# A nanobody against a bacterial mRNA interferase

The site on this bacterial mRNA interferase poses a mixed chemical problem: a largely nonpolar stretch of helix lies beside an acidic residue, a short strand and loops with exposed backbone. A binder has to cover the nonpolar surface without leaving the polar groups short of partners. All structures and outcomes here are computed from a structural model, so they are plausible but unmeasured.

Target sequence: MSGLPYQWSVFVVDLDPAVGSEQVGRRPVLVVSREVANAALPVVTALPLTTLREGRRIYPNEVVLPAGTAGLDRDSVVMAHQIRTLSKQRLGALLGRIDDPLLRTAVRAALHVQLDLNS

Starting nanobody: QVQLVESGGGLVQPGGSLRLSCAASRSISSSTPFGWYRQAPGKERESVASHLSEDDIYYADSVKGRFTISRDNAKNTVYLQMNSLKPEDTAVYYCTTLVDDYRFMSWGQGTQVTVSS

Structure prediction before any mutation:
């Protein structure tokens, strides 16, 4: 059992099967659910990440994480519009954690945009 | 695009003090978060201090009580006052902020701080 919290950790997860425009394949996900819920439930809420490609438009419900963040080798995009509930059993290798308060603030802002949260 | 320029680094003996400055190239909202990061050779970048909002200021445990972050909104400048410096504080220090509605992190080229006896 990991001694690290789930919240703000980046794990590799296989997102297949998926439907339509849902993010698919084996990819990093960022857990954003609060740790009290993570401890009490067999699931977590997470945001998939994708590698930033040249020319990709970044929308207000997304955040760019610089390479080196949470063990990521490349600049990556956190996609709040692909928010998922995932079984803890799907969580694979731990890549690292976002410890940076600025980046956590950015991710929270993207979630507020995605979910139409006032404030 | 906002440009950030750090200054005030240098060589100092253990126990000394330095004040880092970070000037923004254009006006930034008074509520825009700012932070200071550092990266020592062979180590990962770490957050040192962050001004997240008027009532939410973060310090890493390793610098709490020794470093103070502040901002002067009239000058579009953020400061890091570093006291009681230790050799472990040796690193390149970067000023950072969030740009384009928090979608991107921006930082400057950094300023070297060396604490050496």
């Amino acid at each position: 059992m990991s001694g690290l919290p789930y919240q703000w950790s980046v794990f590799v997860v296989d997102l297949d099967p998926a439907v339509g425009s849902e993010q698919v394949g084996r990819r990093p996900v960022l857990v954003v659910s609060r740790e009290v819920a993570n401890a009490a439930l067999p699931v977590v809420t997470a945001l998939p990440l994708t590698t930033l490609r040249e020319g990709r438009r970044i929308y207000p419900n997304e955040v760019v994480l610089p390479a080196g963040t949470a063990g990521l080798d490349r600049d990556s995009v956190v996609m709040a519009h692909q928010i998922r509930t995932l079984s803890k059993q799907r969580l694979g290798a731990l890549l690292g954690r976002i410890d940076d308060p600025l980046l956590r603030t950015a991710v929270r802002a993207a979630l507020h945009v995605q979910l139409d949260l006032n404030s | 695009q906002v440009q950030l320029v750090e200054s005030g680094g240098g060589l100092v003996q253990p126990g000394g003090s330095l004040r880092l400055s970070c000037a923004a190239s254009r006006s930034i909202s008074s509520s825009t978060p700012f932070g200071w990061y550092r990266q020592a050779p062979g180590k990962e970048r770490e957050s040192v201090a962050s001004h997240l909002s008027e009532d939410d200021i973060y310090y890493a445990d390793s610098v709490k009580g020794r470093f103070t972050i502040s901002r002067d909104n009239a000058k579009n400048t953020v400061y890091l006052q570093m006291n009681s410096l230790k050799p472990e504080d040796t690193a390149v220090y970067y000023c950072t902020t969030l740009v384009d509605d928090y979608r991107f992190m921006s930082w400057g080229q950094g300023t070297q701080v060396t604490v050496s006896s």

Numbering is sequential along each chain and follows no antibody scheme. At the start, the binder's CDR3 spans the target helix (Leu102 to Ala109), the strand at Val64 and the Ile58 to Pro60 loop. CDR1 and CDR2 meet the beginning of the helix, at target Pro101 and Leu102. Each variant is made from the parent, the best design so far.

1. Y58K, D101G and F104R together make predicted binding much stronger. In CDR2, Lys58 rests on target Pro101 as the tyrosine did. In CDR3, Arg104 keeps the phenylalanine's contact with target Val64 but not Ile58, and position 101 has no steady contact before or after. Binder Leu98 gains target Thr105, while binder Tyr37 and Leu52 lose target Asp100 and Leu102, respectively. These contacts do not explain so large a gain. All three mutations make the binder more positive, which may suit a site containing Glu62 and Asp100. This variant becomes the parent.

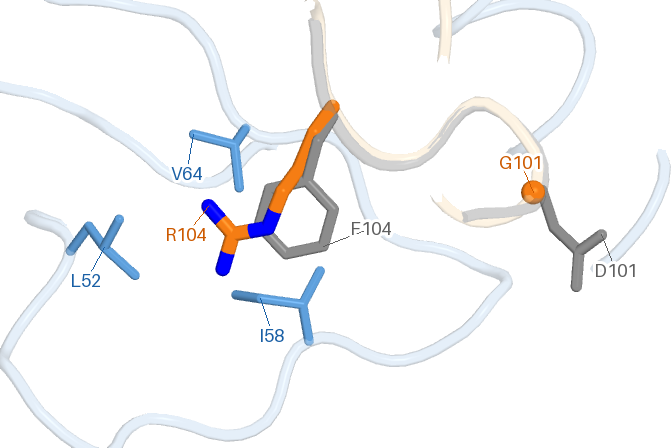
F104R and D101G, with old side chains in gray, new ones in orange, and target Leu52, Ile58 and Val64 in blue. The close-ups each come from a single predicted structure, whose polar contacts are dashed; the text counts only contacts that most of the models share.

2. S29A, E54D and Y102F leave predicted binding about the same. Positions 29 in CDR1 and 54 in CDR2 make no lasting contact in either form. In CDR3, Phe102 lies on target Thr105 and Ala109 just as the tyrosine does, suggesting that the hydroxyl is dispensable. The parent is kept.

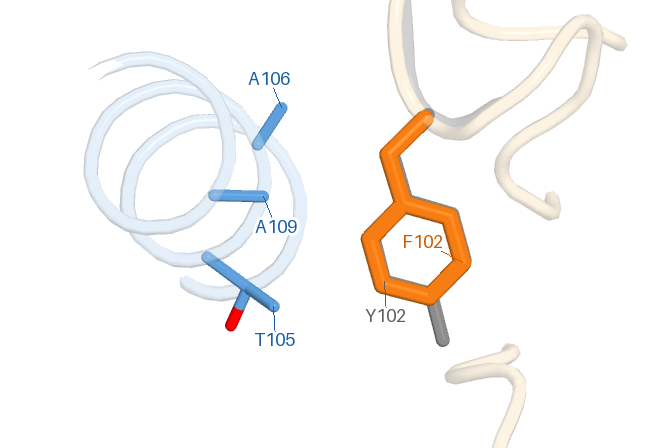
Y102F beside target Thr105, Ala106 and Ala109.

3. With G35P, S50R and R104M, the variant comes out far behind in the prediction. In the parent, Gly35 of CDR1 grazes target Leu102, Ser50 of CDR2 meets target Pro101, and Arg104 lies against target Val64. The variant cannot be placed reliably, so its contacts are unknown. Proline may strain the backbone, and arginine may crowd the start of the helix.

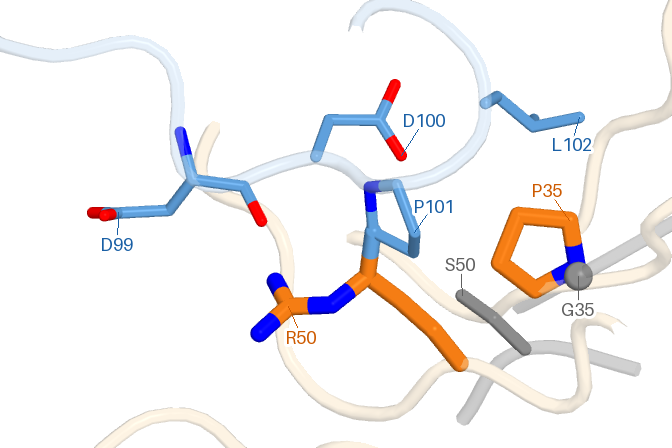
S50R and G35P near target Asp100, Pro101 and Leu102.

4. S50R, K58R and R104K are predicted to impair binding severely. The parent's Ser50 and Lys58 both touch target Pro101, and its Arg104 touches target Val64; the variant has no dependable pose. Since the lysine and arginine exchanges preserve charge, the bulk of Arg50 is a reasonable suspect, though it is not isolated. Extra positive charge is evidently no guarantee of a gain.

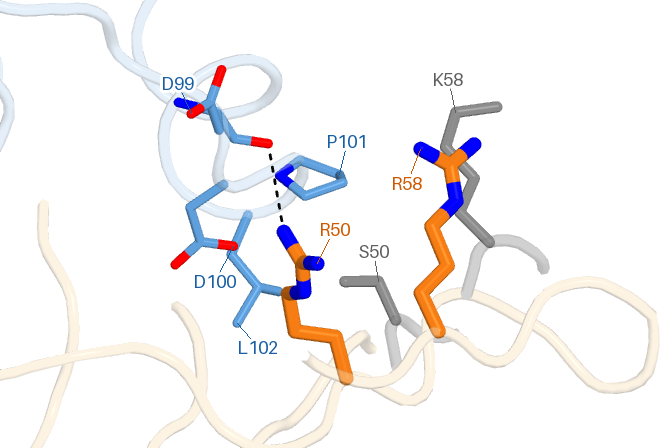
S50R and K58R with target Asp99, Asp100, Pro101 and Leu102.

5. After the CDR3 mutations T96I, L98F and R104Q, predicted binding is much weaker. The parent's Leu98 fits against target Leu102, Thr105 and Ala106, with its Thr96 just brushing Leu102. No clear binding mode emerges for the variant. A rigid ring may fit this helix surface poorly, and glutamine removes the charge from the side chain beside target Val64.

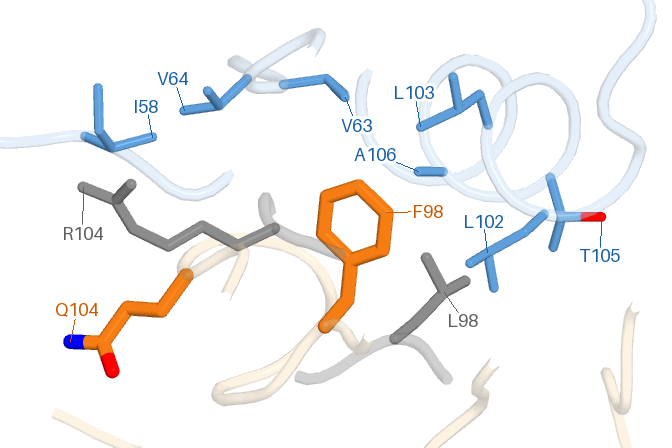
L98F and R104Q with target Val64, Leu102, Thr105 and Ala106.

6. G35I, L98V and M105L put the variant far behind in the prediction. All three parent residues border target Leu102, and Met105 of CDR3 also reaches target Leu103. The replacements are nonpolar, yet the model cannot settle on a complex, which suggests that shape matters here as well as hydrophobicity.

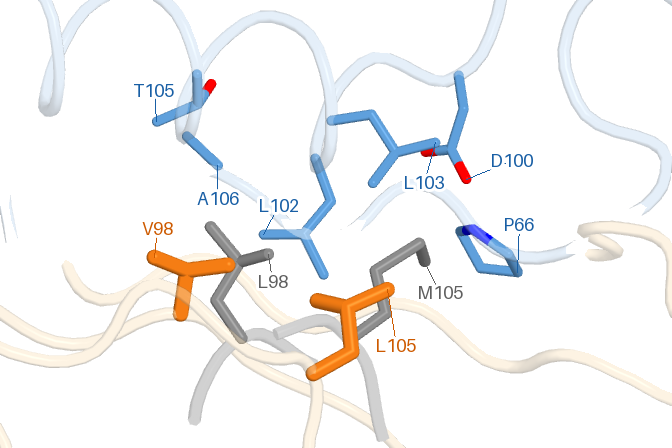
L98V and M105L near target Leu102, Leu103, Thr105 and Ala106.

7. L52V, L98Y and Y102N are predicted to impair binding greatly. In the parent these residues line the target helix, from Pro101 under the binder's CDR2 Leu52 to Ala109 under its Tyr102. The variant's placement is uncertain. Valine shortens one contact residue, while tyrosine and asparagine bring polar groups toward a mostly nonpolar face, and any of these could contribute.

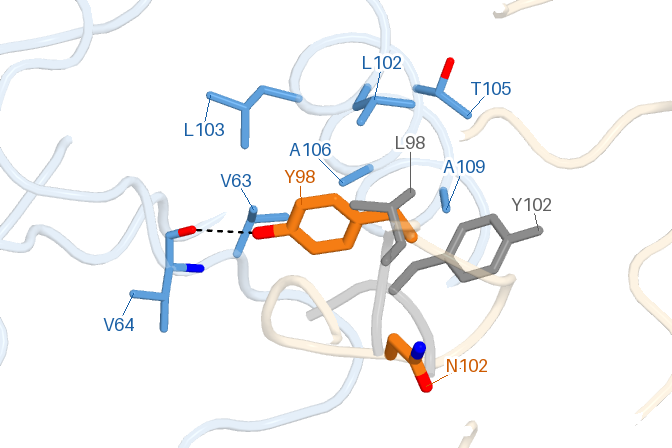
L98Y and Y102N with target Leu102, Thr105, Ala106 and Ala109.

8. Predicted binding is much weaker with S50L, K58F and R103F. The parent's Arg103, in CDR3, lies along target Ile58, Tyr59 and Pro60, hydrogen bonds to the Ile58 backbone, and pairs its own backbone with that of target Val64. Phe103 gives all this up and touches target Leu102 instead. Framework Arg45 also loses its hydrogen bond to the backbone of target Ala67. Binder Leu50 and Phe58 keep target Pro101, and Leu50 adds Leu102, but the extra packing apparently cannot replace the hold on loop and strand.

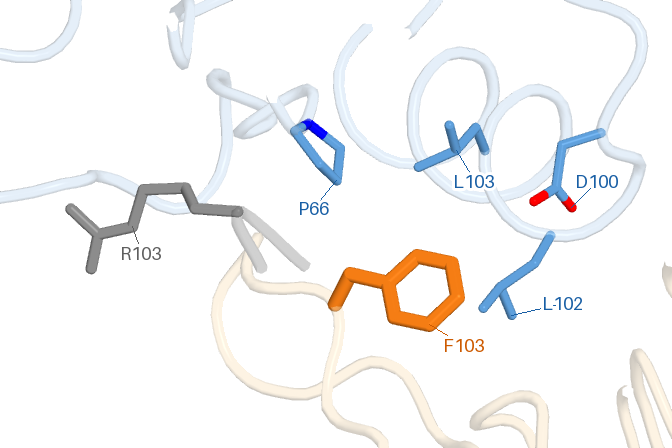
R103F near target Pro66, Asp100, Leu102 and Leu103, with the old binder laid onto the new pose.

9. The variant carrying G35V, L98F and Y102N comes out far behind in the prediction. Val35 now packs against target Pro101 and Leu102, but Phe98 loses target Thr105, and Asn102 holds neither Thr105 nor Ala109. The binder's Arg45, Ser47 and Lys58 lose contacts too. Uncovering the far end of the helix plausibly costs more than the new packing returns.

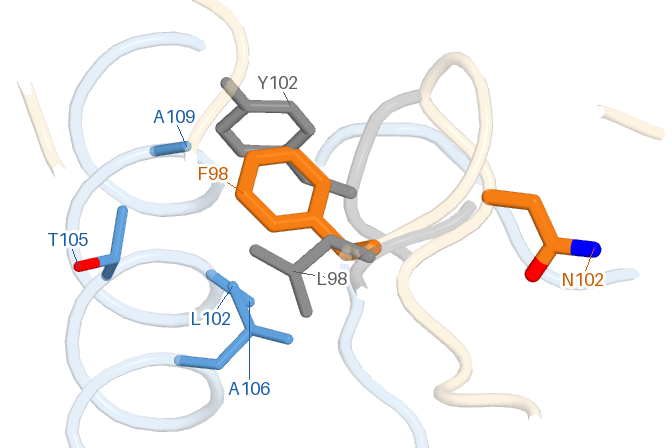
L98F and Y102N beside target Leu102, Thr105, Ala106 and Ala109.

10. G35M, L98I and Y102N make predicted binding much weaker. With no trustworthy pose, any explanation rests on the parent. Methionine adds a long side chain close to target Leu102, isoleucine moves the branch point of a residue fitted to the helix, and asparagine removes the ring covering target Thr105 and Ala109.

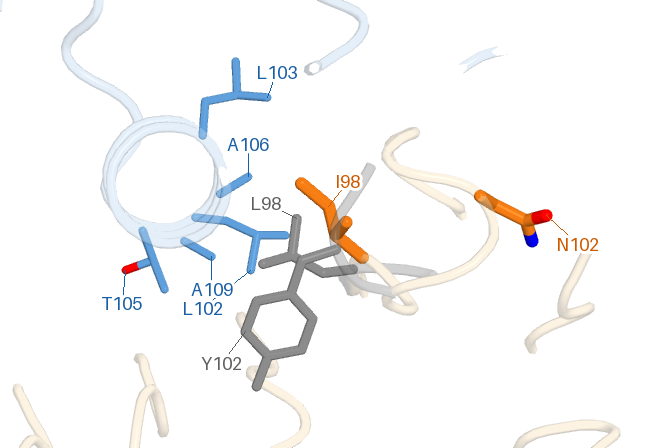
L98I and Y102N near target Leu102, Thr105, Ala106 and Ala109.

11. T96I, R103Y and M105W are predicted to impair binding sharply. The model leaves the new contacts unresolved. Tyrosine probably cannot reproduce the parent arginine's hydrogen bond to the backbone of target Ile58. Tryptophan may also be too bulky where the flexible methionine meets target Leu102 and Leu103.

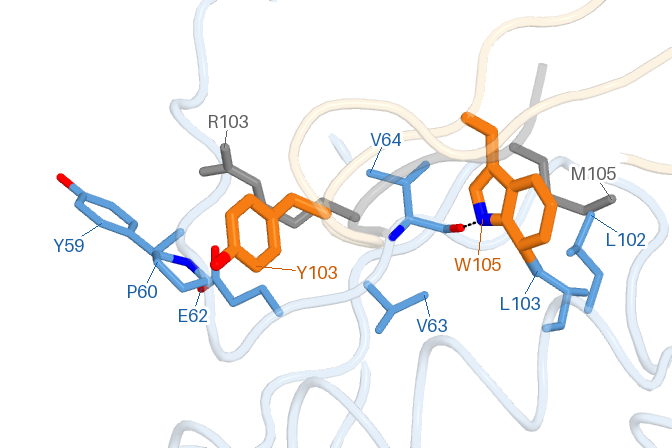
R103Y and M105W with target Tyr59, Pro60, Val64, Leu102 and Leu103.

12. F34W, L98S and R103H leave the variant far behind in the prediction. Trp34 in CDR1, like the phenylalanine, only skims target Leu102. His103 keeps the backbone pairing with target Val64 and trades Ile58 and Tyr59 for Glu62, Val63 and a hydrogen bond to the Pro60 backbone. Ser98 loses all of the leucine's helix contacts, and binder Tyr102 slips off target Thr105. Lost nonpolar packing is a likely cause, though the altered loop contacts may share the blame.

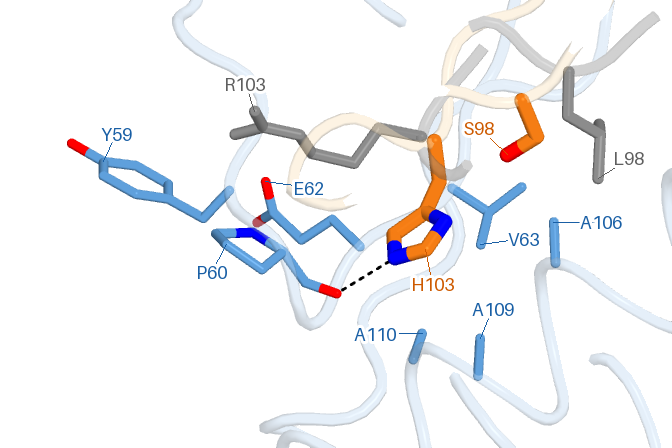
R103H and L98S with target Pro60, Glu62, Val63 and Ala106.

13. With S50P, L52I and L98S, predicted binding is much weaker. The parent's Ser50 and Leu52 both rest on target Pro101, whereas the variant finds no convincing position. Proline could distort CDR2, and serine is probably too small and polar to replace binder Leu98 against the helix.

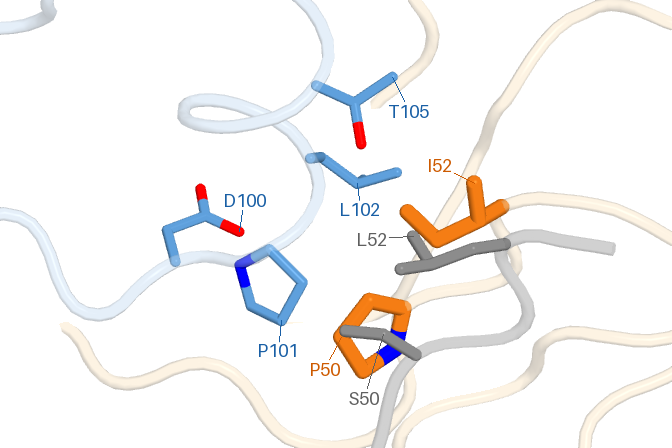
L52I and S50P near target Asp100, Pro101, Leu102 and Thr105.

14. P33N, L98V and R103Y are predicted to impair binding heavily. Asn33 in CDR1 packs against target Leu102, which the proline only grazes, while the shorter Val98 loses target Thr105. The pose shifts: Tyr103 keeps the backbone pairing with target Val64 but leaves the Ile58 loop for Pro66, Leu103 and a hydrogen bond to Asp100. Binder Tyr102 abandons the helix for target Ile58. The rearranged CDR3 seems a poor substitute despite its new contacts.

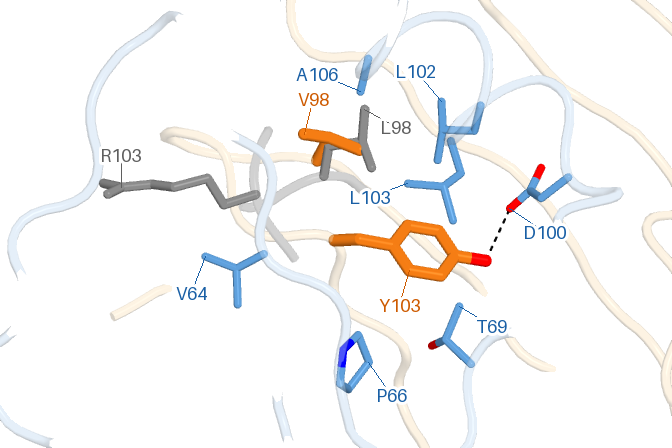
R103Y and L98V near target Val64, Pro66, Asp100 and Leu102, with the old binder laid onto the new pose.

15. The combination of P33L, G35V and S50A comes out far behind in the prediction. The parent's Pro33 and Gly35 lightly touch target Leu102, and its Ser50 sits on target Pro101. The variant's geometry is too uncertain to read, but lightly touching positions may have little room for larger side chains.

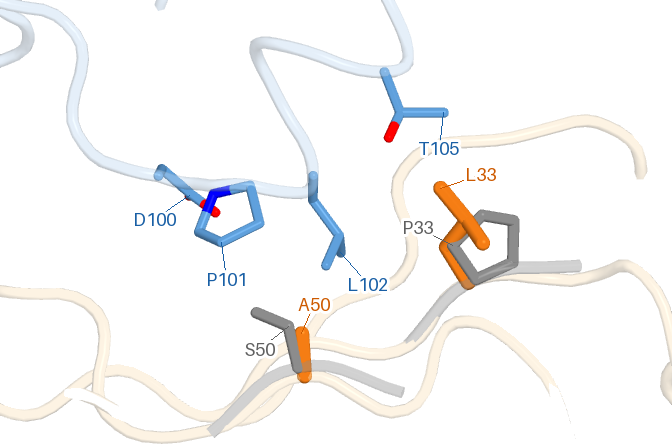
S50A and P33L near target Pro101, Leu102 and Thr105, with the variant laid onto the earlier design's pose.

16. F34V, D55S and Y102F are predicted to improve binding. Val34 remains at the fringe of target Leu102, position 55 in CDR2 has no steady contact either way, and Phe102 keeps target Thr105 and Ala109. The contacts therefore do not explain the gain. Y102F also appears in the neutral variant 2, hinting that F34V or the loss of negative charge at 55 matters, but neither is isolated. All three mutations are kept.

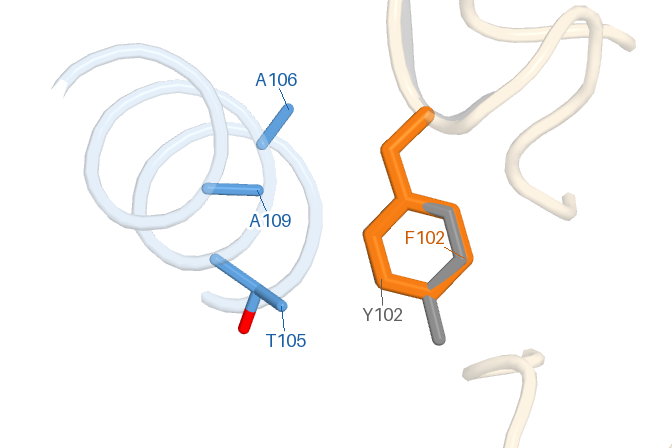
Y102F against target Thr105, Ala106 and Ala109.

Variant 16 is the best design overall, with a confidently modelled interface and much stronger predicted binding than the start. It carries Y58K, D101G and F104R from variant 1, together with F34V, D55S and Y102F.

Final sequence: QVQLVESGGGLVQPGGSLRLSCAASRSISSSTPVGWYRQAPGKERESVASHLSESDIKYADSVKGRFTISRDNAKNTVYLQMNSLKPEDTAVYYCTTLVDGFRRMSWGQGTQVTVSS

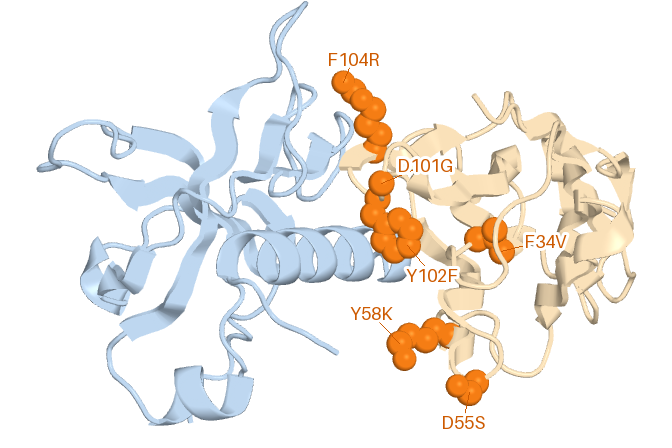
The whole final complex, with the target pale blue, the binder pale orange, and side chains that differ from the start as orange spheres.

The predictions favor a binder whose CDR3 holds the target's helix, strand and loop at once, although mutations made in groups leave each single preference an inference. On the helix, they favor leucine at binder position 98 against target Leu102, Thr105 and Ala106, an aromatic ring at 102 over target Thr105 and Ala109, and methionine at 105 against target Leu102 and Leu103. Binder Arg103 supplies both the length to lie along the target's Ile58 loop and a hydrogen bond to its backbone, while its main chain pairs with target Val64.

Around this core, the favored binder keeps Gly35 and Ser50 small, Pro33 on the helix, and Leu52 and Lys58 on target Pro101, with Arg104 against target Val64. Framework Arg45, Ser47 and Trp107 meet target Ala67, Asp100 and Pro66, respectively. Both predicted gains include removal of a binder aspartate that makes no steady contact, so less negative charge may help. The predictions argue against enlarging binder positions 35 and 50, reshaping Leu98 or Met105, putting a small polar residue at 102, or exchanging Arg103 for an aromatic side chain.